User: The target is a nitroreductase family deazaflavin-dependent oxidoreductase from a Chloroflexota bacterium.
Target sequence: MPIPDVVPFYGSVKDQLIAEIREFGHAVTGIYVGRQALVLTTTGARSGEPRVSPLAYSMDDGRYVVTASRGGSPRHPSWYLNLVANPIVTIEVDGQAIRARAIVAAGRERERLWNQHIALHPGIGAYRDMTSREIPVVVLEPIR
Starting nanobody, our initial reference: EVQLVESGGGLVQAGGSLRLSCVASGINVRGRPLAWYRQPPGNERDWVATIDGDRTNYADSVKGRFTVSRDNAKNTLYLQMNSLEPEDTATYYCWDHDLDIWGQGTLVTVSS

Predicted structure:
């Protein structure tokens, strides 16, 4: 895929990543260059408004796996709270928009998926030591 | 309070080298996704280099000339800049992905 000589900056790194995923299907600048990233749209639990979040992902048996790490923060990110309230979400990845059902992984399944995810995204692995909350692992299963 | 403080900028002739430092306080740099950006005079901020765990990535314009690294003992992120060209003139910023915070910047001027 062609990458332009100059990639405009959208005022924040997160907005930049969203714009790049939407335009190019992947990141062309910043942290996610060469890594798997998607755009998640959830429904605001209180507002009902769409909430758009760029996230690192890993793949497991055709499913997209994300973590609610929020950089090791003691609080869950809003997108996680939103998908617990309304588990039907949209992901944008590889030039496609896909409806998906969010499933919070538990037990041995959660540990297996976590280990696969941090092997691909080692920075996320470091967050476990920064917070007392268990970081949720969410499976985004395409609805076909 | 979390702070990132860049230093090491200055005036250098084309073909020269500089090493920039970004000292962190209030966070531990170990394993964190961190990046260097730069803003040329009168232009928008451009991505330069990323370090995330042990993985590094570079903008095409600096690949082979710049190296990003970290020293966990000194809680410091580095950018080694070699074979500098006038187009590398910019204010260089250190950025923490997780907190979305920036340092104050350090100016690099490359004269022809």
């Amino acid at each position: 895929m062609p990458i332009p000589d100059v990639v405009p900056f959208y005022g924040s790194v997160k907005d930049q990543l969203i714009a790049e995923i939407r335009e190019f299907g992947h990141a062309v600048t910043g942290i996610y260059v060469g890594r798997q990233a998607l755009v998640l749209t959830t429904t605001g639990a209180r507002s009902g408004e769409p909430r758009v979040s760029p996230l690192a992902y890993s793949m497991d048996d055709g499913r997209y796996v994300v973590t609610a790490s929020r950089g090791g923060s003691p609080r869950h990110p809003s997108w996680y709270l939103n998908l617990v309230a309304n588990p039907i979400v949209t992901i944008e990845v590889d030039g496609q928009a896909i409806r998906a059902r969010a499933i919070v992984a538990a037990g041995r399944e959660r540990e297996r998926l976590w280990n696969q995810h941090i092997a691909l995204h080692p920075g996320i692995g470091a967050y476990r030591d920064m917070t007392s909350r268990e970081i949720p692992v969410v499976v985004l299963e395409p609805i076909r | 309070e979390v702070q990132l403080v860049e230093s090491g900028g200055g005036l250098v002739q084309a073909g020269g080298s500089l090493r920039l430092s970004c000292v962190a306080s209030g966070i531990n740099v170990r394993g964190r996704p961190l990046a260097w950006y730069r803003q040329p005079p009168g232009n928008e901020r451009d991505w330069v280099a990323t370090i995330d765990g042990d993985r590094t990535n570079y903008a095409d314009s600096v690949k082979g000339r710049f190296t990003v690294s970290r020293d966990n003992a000194k809680n410091t992120l580095y950018l080694q800049m070699n074979s500098l060209e006038p187009e590398d003139t910019a204010t260089y910023y250190c950025w923490d992905h997780d907190l979305d915070i920036w340092g104050q910047g350090t100016l690099v001027t490359v004269s022809s």
What is the site like?

Reply: It spans the target's loop around G30, I31, V33 and R35, a second loop carrying G71, and helical residues including V13 and Y127. Numbering is sequential along each chain, not by an antibody scheme. The structures and binding effects, however plausible, are predictions rather than measurements.

User: Can a variant with the binder swaps P33Q and D98E out-bind the reference?

Reply: No, it is predicted to fall far short. In the reference, P33 in CDR1 rests against target I31, while D98 in CDR3 touches target G71 and hydrogen-bonds to Y127. The variant has no reliable pose, and the two swaps' effects cannot be separated here.

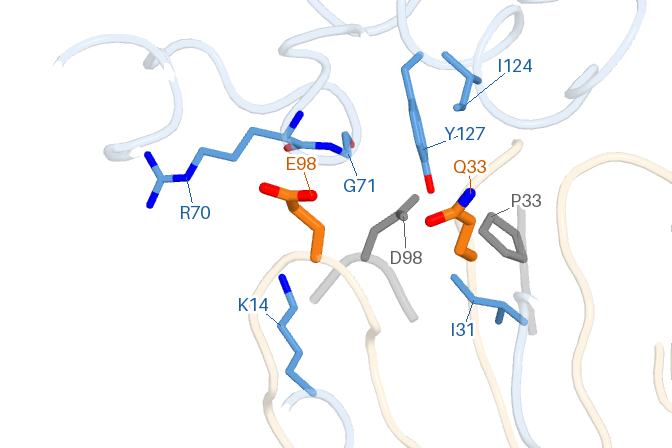
P33Q and D98E near target I31, G71 and Y127, with old side chains gray, new ones orange and target residues blue. In every panel, a dashed line is a polar contact in that particular model; the text follows the consensus of the predictions, so the two can differ.

User: Is the T50F variant a poorer binder than the reference?

Reply: Yes, far poorer in the prediction. T50 in CDR2 hydrogen-bonds to the target's G30 backbone and lies against I31. Phenylalanine yields no convincing placement, probably because its ring is too bulky so near the loop and lacks a hydroxyl.

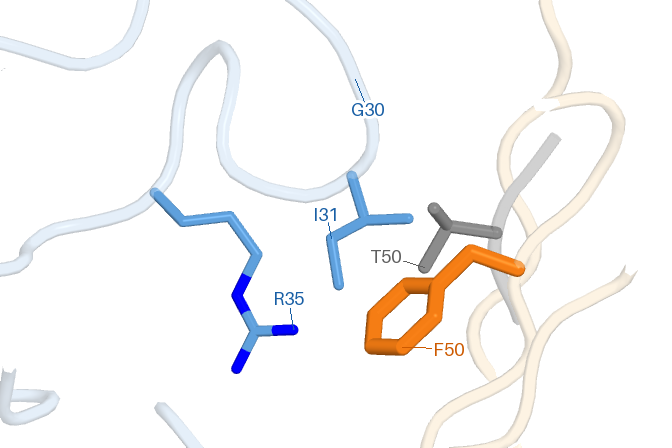
T50F beside target G30, I31 and R35.

User: Would the L34G variant outcompete the reference?

Reply: Plausibly not; the models look evenly matched. Either residue at this CDR1 position only grazes target I31, so there seems little to lose. Binder Y37 gains contact with target V13, but the swap is not kept.

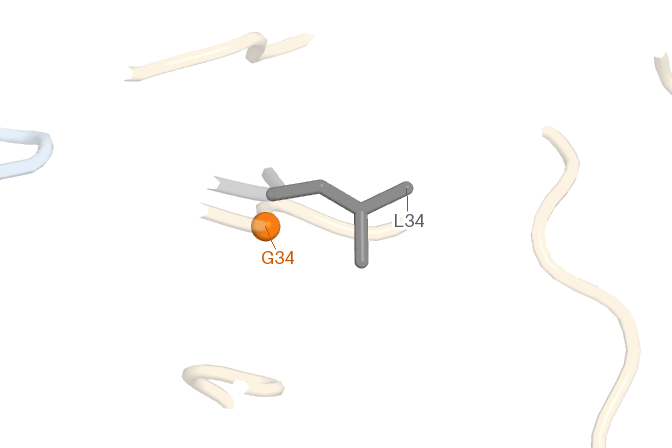
L34G, with no target residue near enough to draw.

User: Any binding benefit from R32K with D98K?

Reply: No predicted benefit, no harm. R32 in CDR1 only brushes target M130, whereas K32 meets A126 and Y127 and hydrogen-bonds to the A126 backbone. K98 still touches target G71 and Y127 but loses the hydrogen bond. The pose shifts, adding contacts from binder I27 and P33. Gains and losses may cancel, and the reference stays.

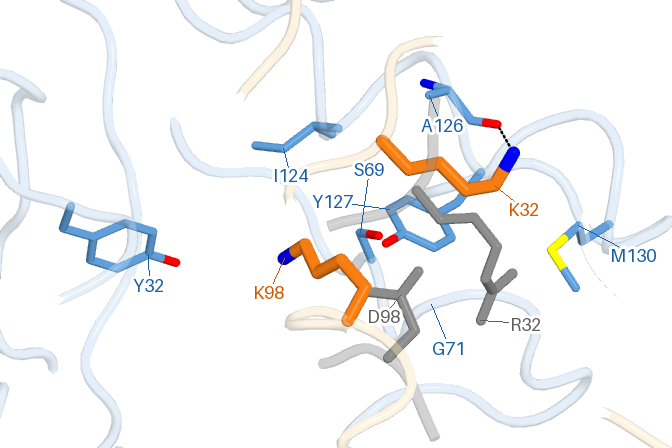
R32K and D98K near target G71, A126, Y127 and M130.

User: Should P33T with D98E be considered a downgrade?

Reply: Yes, a large predicted downgrade. No dependable pose emerges to show what becomes of the contacts with target I31, G71 and Y127. Proline's rigid ring may help shape CDR1, but D98E again accompanies its replacement, so the cause remains open.

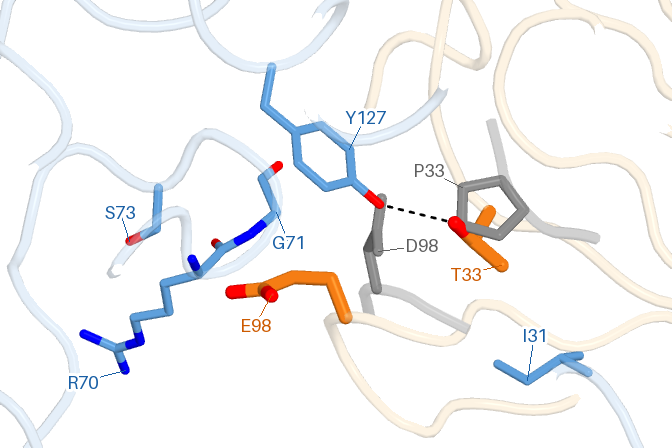
P33T and D98E near target I31, G71 and Y127.

User: Can R55H with W95Y out-bind the reference?

Reply: Yes, it is predicted to, and this variant becomes the reference. R55 in CDR2 presses against target R35, pairing two positive charges; the mostly neutral histidine hardly reaches it. In CDR3, W95 contacts target V13 and I31, while tyrosine keeps only V13, and the pose shifts. Relief of charge repulsion is a reasonable explanation, though neither swap is tested alone.

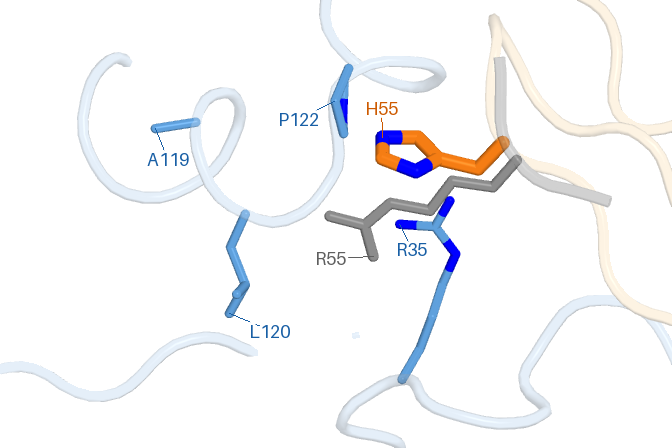
R55H near target R35 and P122.

User: Is the N57R variant a poorer binder than this new reference?

Reply: Yes, it is modelled as much poorer. N57 in CDR2 sits against target V33 and hydrogen-bonds to its backbone. With arginine, the binder cannot be placed confidently. A long, charged side chain may not fit where the short amide does.

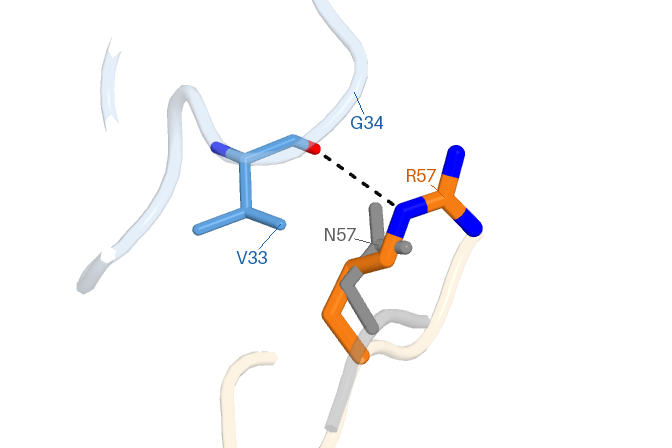
N57R beside target V33 and G34.

User: Would the T50S variant outcompete the reference?

Reply: Plausibly not; they are computed to be about level. In this reference, T50 leans on target G30 and I31. Serine keeps the I31 contact and hydrogen-bonds to the G30 backbone, suggesting that either small hydroxyl side chain suits the spot. T50 stays.

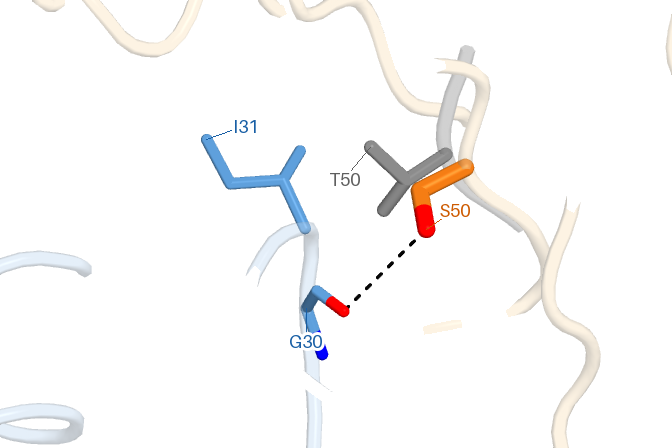
T50S beside target G30 and I31.

User: Any binding benefit from T50L with H55W?

Reply: None. The pair is a major predicted liability. Both swaps add bulk, one against target G30 and I31, the other near R35, and no trustworthy pose results. Crowding at position 50 would agree with T50F, but tryptophan could also be responsible.

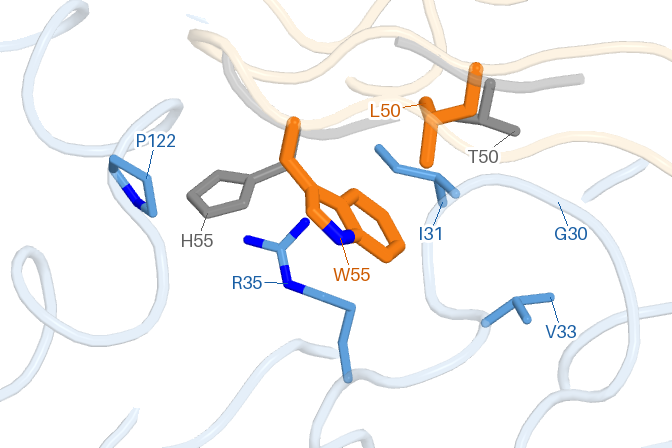
T50L and H55W near target G30, I31 and R35.

User: Should we consider the N57V variant a downgrade?

Reply: Yes, a predicted downgrade. Valine still touches target V33, but its side chain cannot hydrogen-bond to the backbone. That loss seems to outweigh a new contact between binder R32 and target M130.

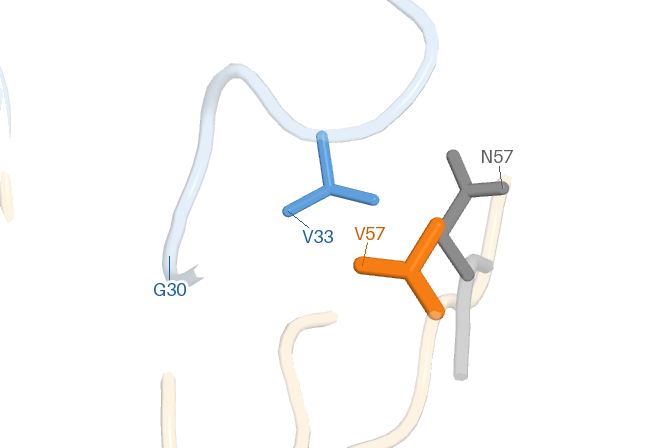
N57V beside target G30 and V33.

User: Can R32Y with Y95G out-bind the reference?

Reply: No, its expected binding is far weaker. R32 only skims target G71, Y127 and M130, while Y95 rests on V13. The variant finds no credible pose. Glycine removes a side chain and may loosen CDR3, while tyrosine at 32 may fit badly; either could explain the result.

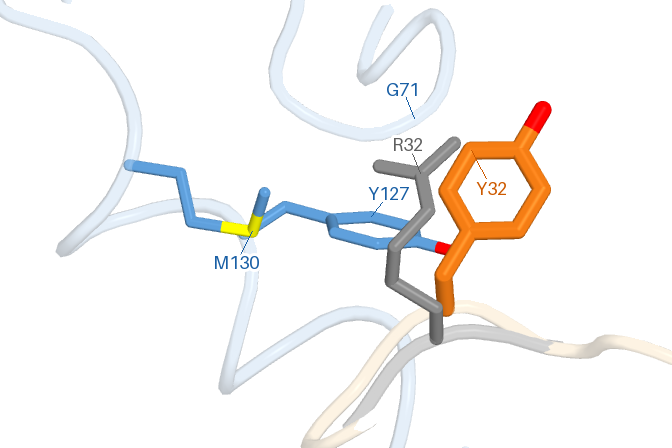
R32Y laid onto the earlier design's pose, near target G71, Y127 and M130.

User: Is the Y95S variant a poorer binder than the reference?

Reply: Yes, poorer by prediction. Serine scarcely reaches target V13, which tyrosine packs against. Binder I27, R32 and P33 gain contacts with target M130, Y127 and G123 respectively, apparently without making up for the smaller side chain.

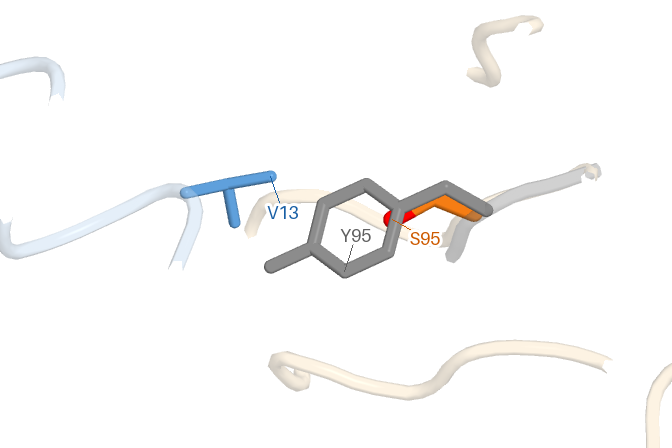
Y95S beside target V13.

User: Would the Y95T variant outcompete the reference?

Reply: Plausibly not; the prediction is a tie, so Y95 stays. Threonine also makes little contact with target V13. Binder R32 gains target Y127 and M130, and P33 gains G123, while N57 loses its packing on V33. These contacts don't clearly explain why threonine fares better than serine, though its branched shape might support the local backbone.

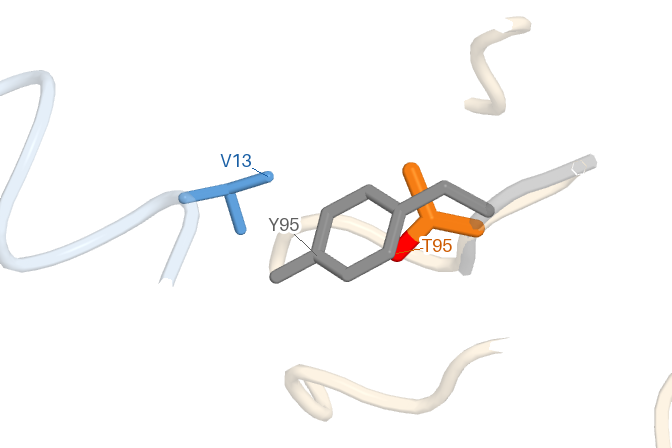
Y95T beside target V13.

User: Any binding benefit from P33L?

Reply: None. It is a predicted liability. Proline touches target I31 and Y127; leucine keeps I31 but trades Y127 for R35. The pose shifts, and despite gains elsewhere, binder W47 loses its packing on target T29, as does N57 on V33. This single swap suggests that proline helps seat the binder.

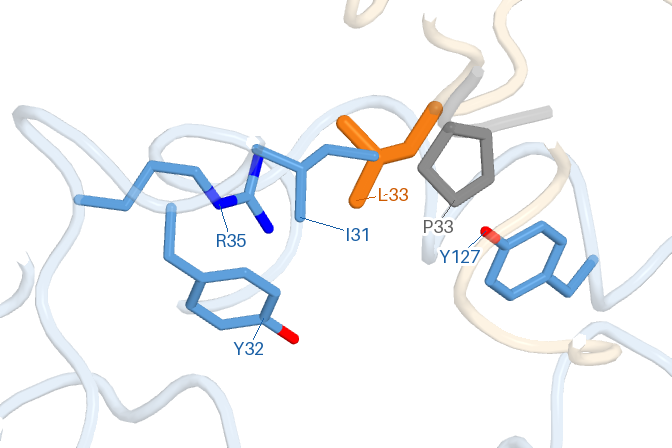
P33L among target I31, Y32, R35 and Y127.

User: Should D98E alone be considered a downgrade?

Reply: No, it is a predicted upgrade and becomes the reference. Aspartate touches target G71 and hydrogen-bonds to Y127. Glutamate, one carbon longer, lies against both and hydrogen-bonds to target Y32 instead, so extra reach probably helps. Binder I27, R32 and P33 also gain contacts with target M130, Y127 and G123. This points to the proline swaps as the trouble in the earlier D98E pairs, although those start from a different reference.

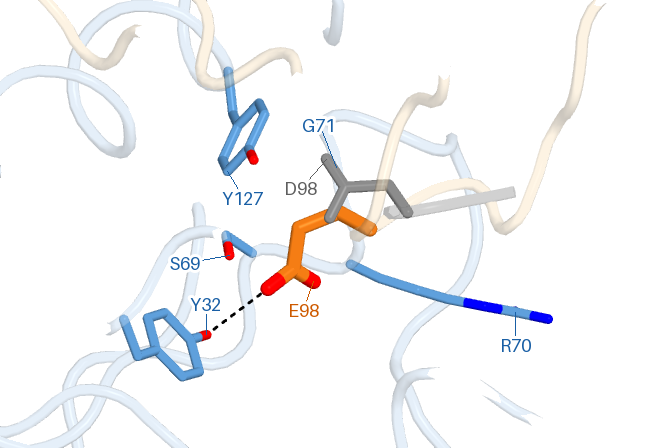
D98E near target Y32, G71 and Y127.

User: Which design is best overall?

Reply: The one carrying R55H, W95Y and D98E. It is predicted to bind far better than the start, with moderate confidence in its modelled interface.
Final sequence: EVQLVESGGGLVQAGGSLRLSCVASGINVRGRPLAWYRQPPGNERDWVATIDGDHTNYADSVKGRFTVSRDNAKNTLYLQMNSLEPEDTATYYCYDHELDIWGQGTLVTVSS

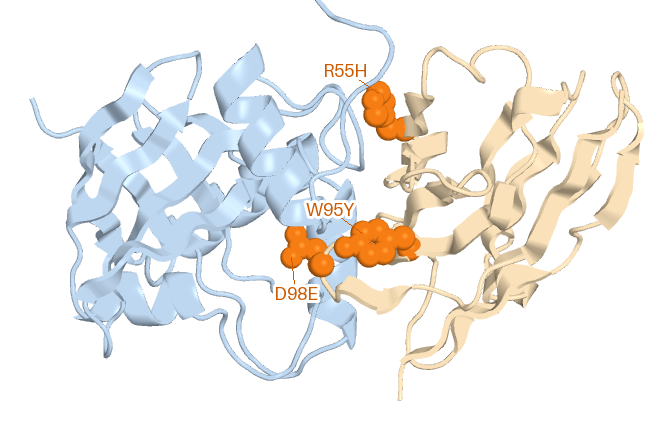
The whole final complex, with the target pale blue, the binder pale orange, and the R55H, W95Y and D98E side chains as orange spheres.

User: What does this target want from a binder?

Reply: The predictions favor a close fit around the target loop from T29 to R35. On the binder, that means proline at 33 against I31, a small hydroxyl side chain at 50 by G30, and asparagine at 57 by V33. Binder W47 also covers this loop and D52 forms a salt bridge with target R35, though neither is varied.

Target V13 is covered by binder Y37, Y95 and W102, with threonine tolerated at 95. At binder 98, glutamate is favored, reaching target Y32 while lying against G71 and Y127. Histidine at 55, near target R35, is favored over arginine, at least together with Y95.

The predictions argue against replacing P33 or N57, putting serine at 95, or adding bulk at 50. Glycine at 95, tyrosine at 32 and tryptophan at 55 are also suspect, though each appears only in a paired swap.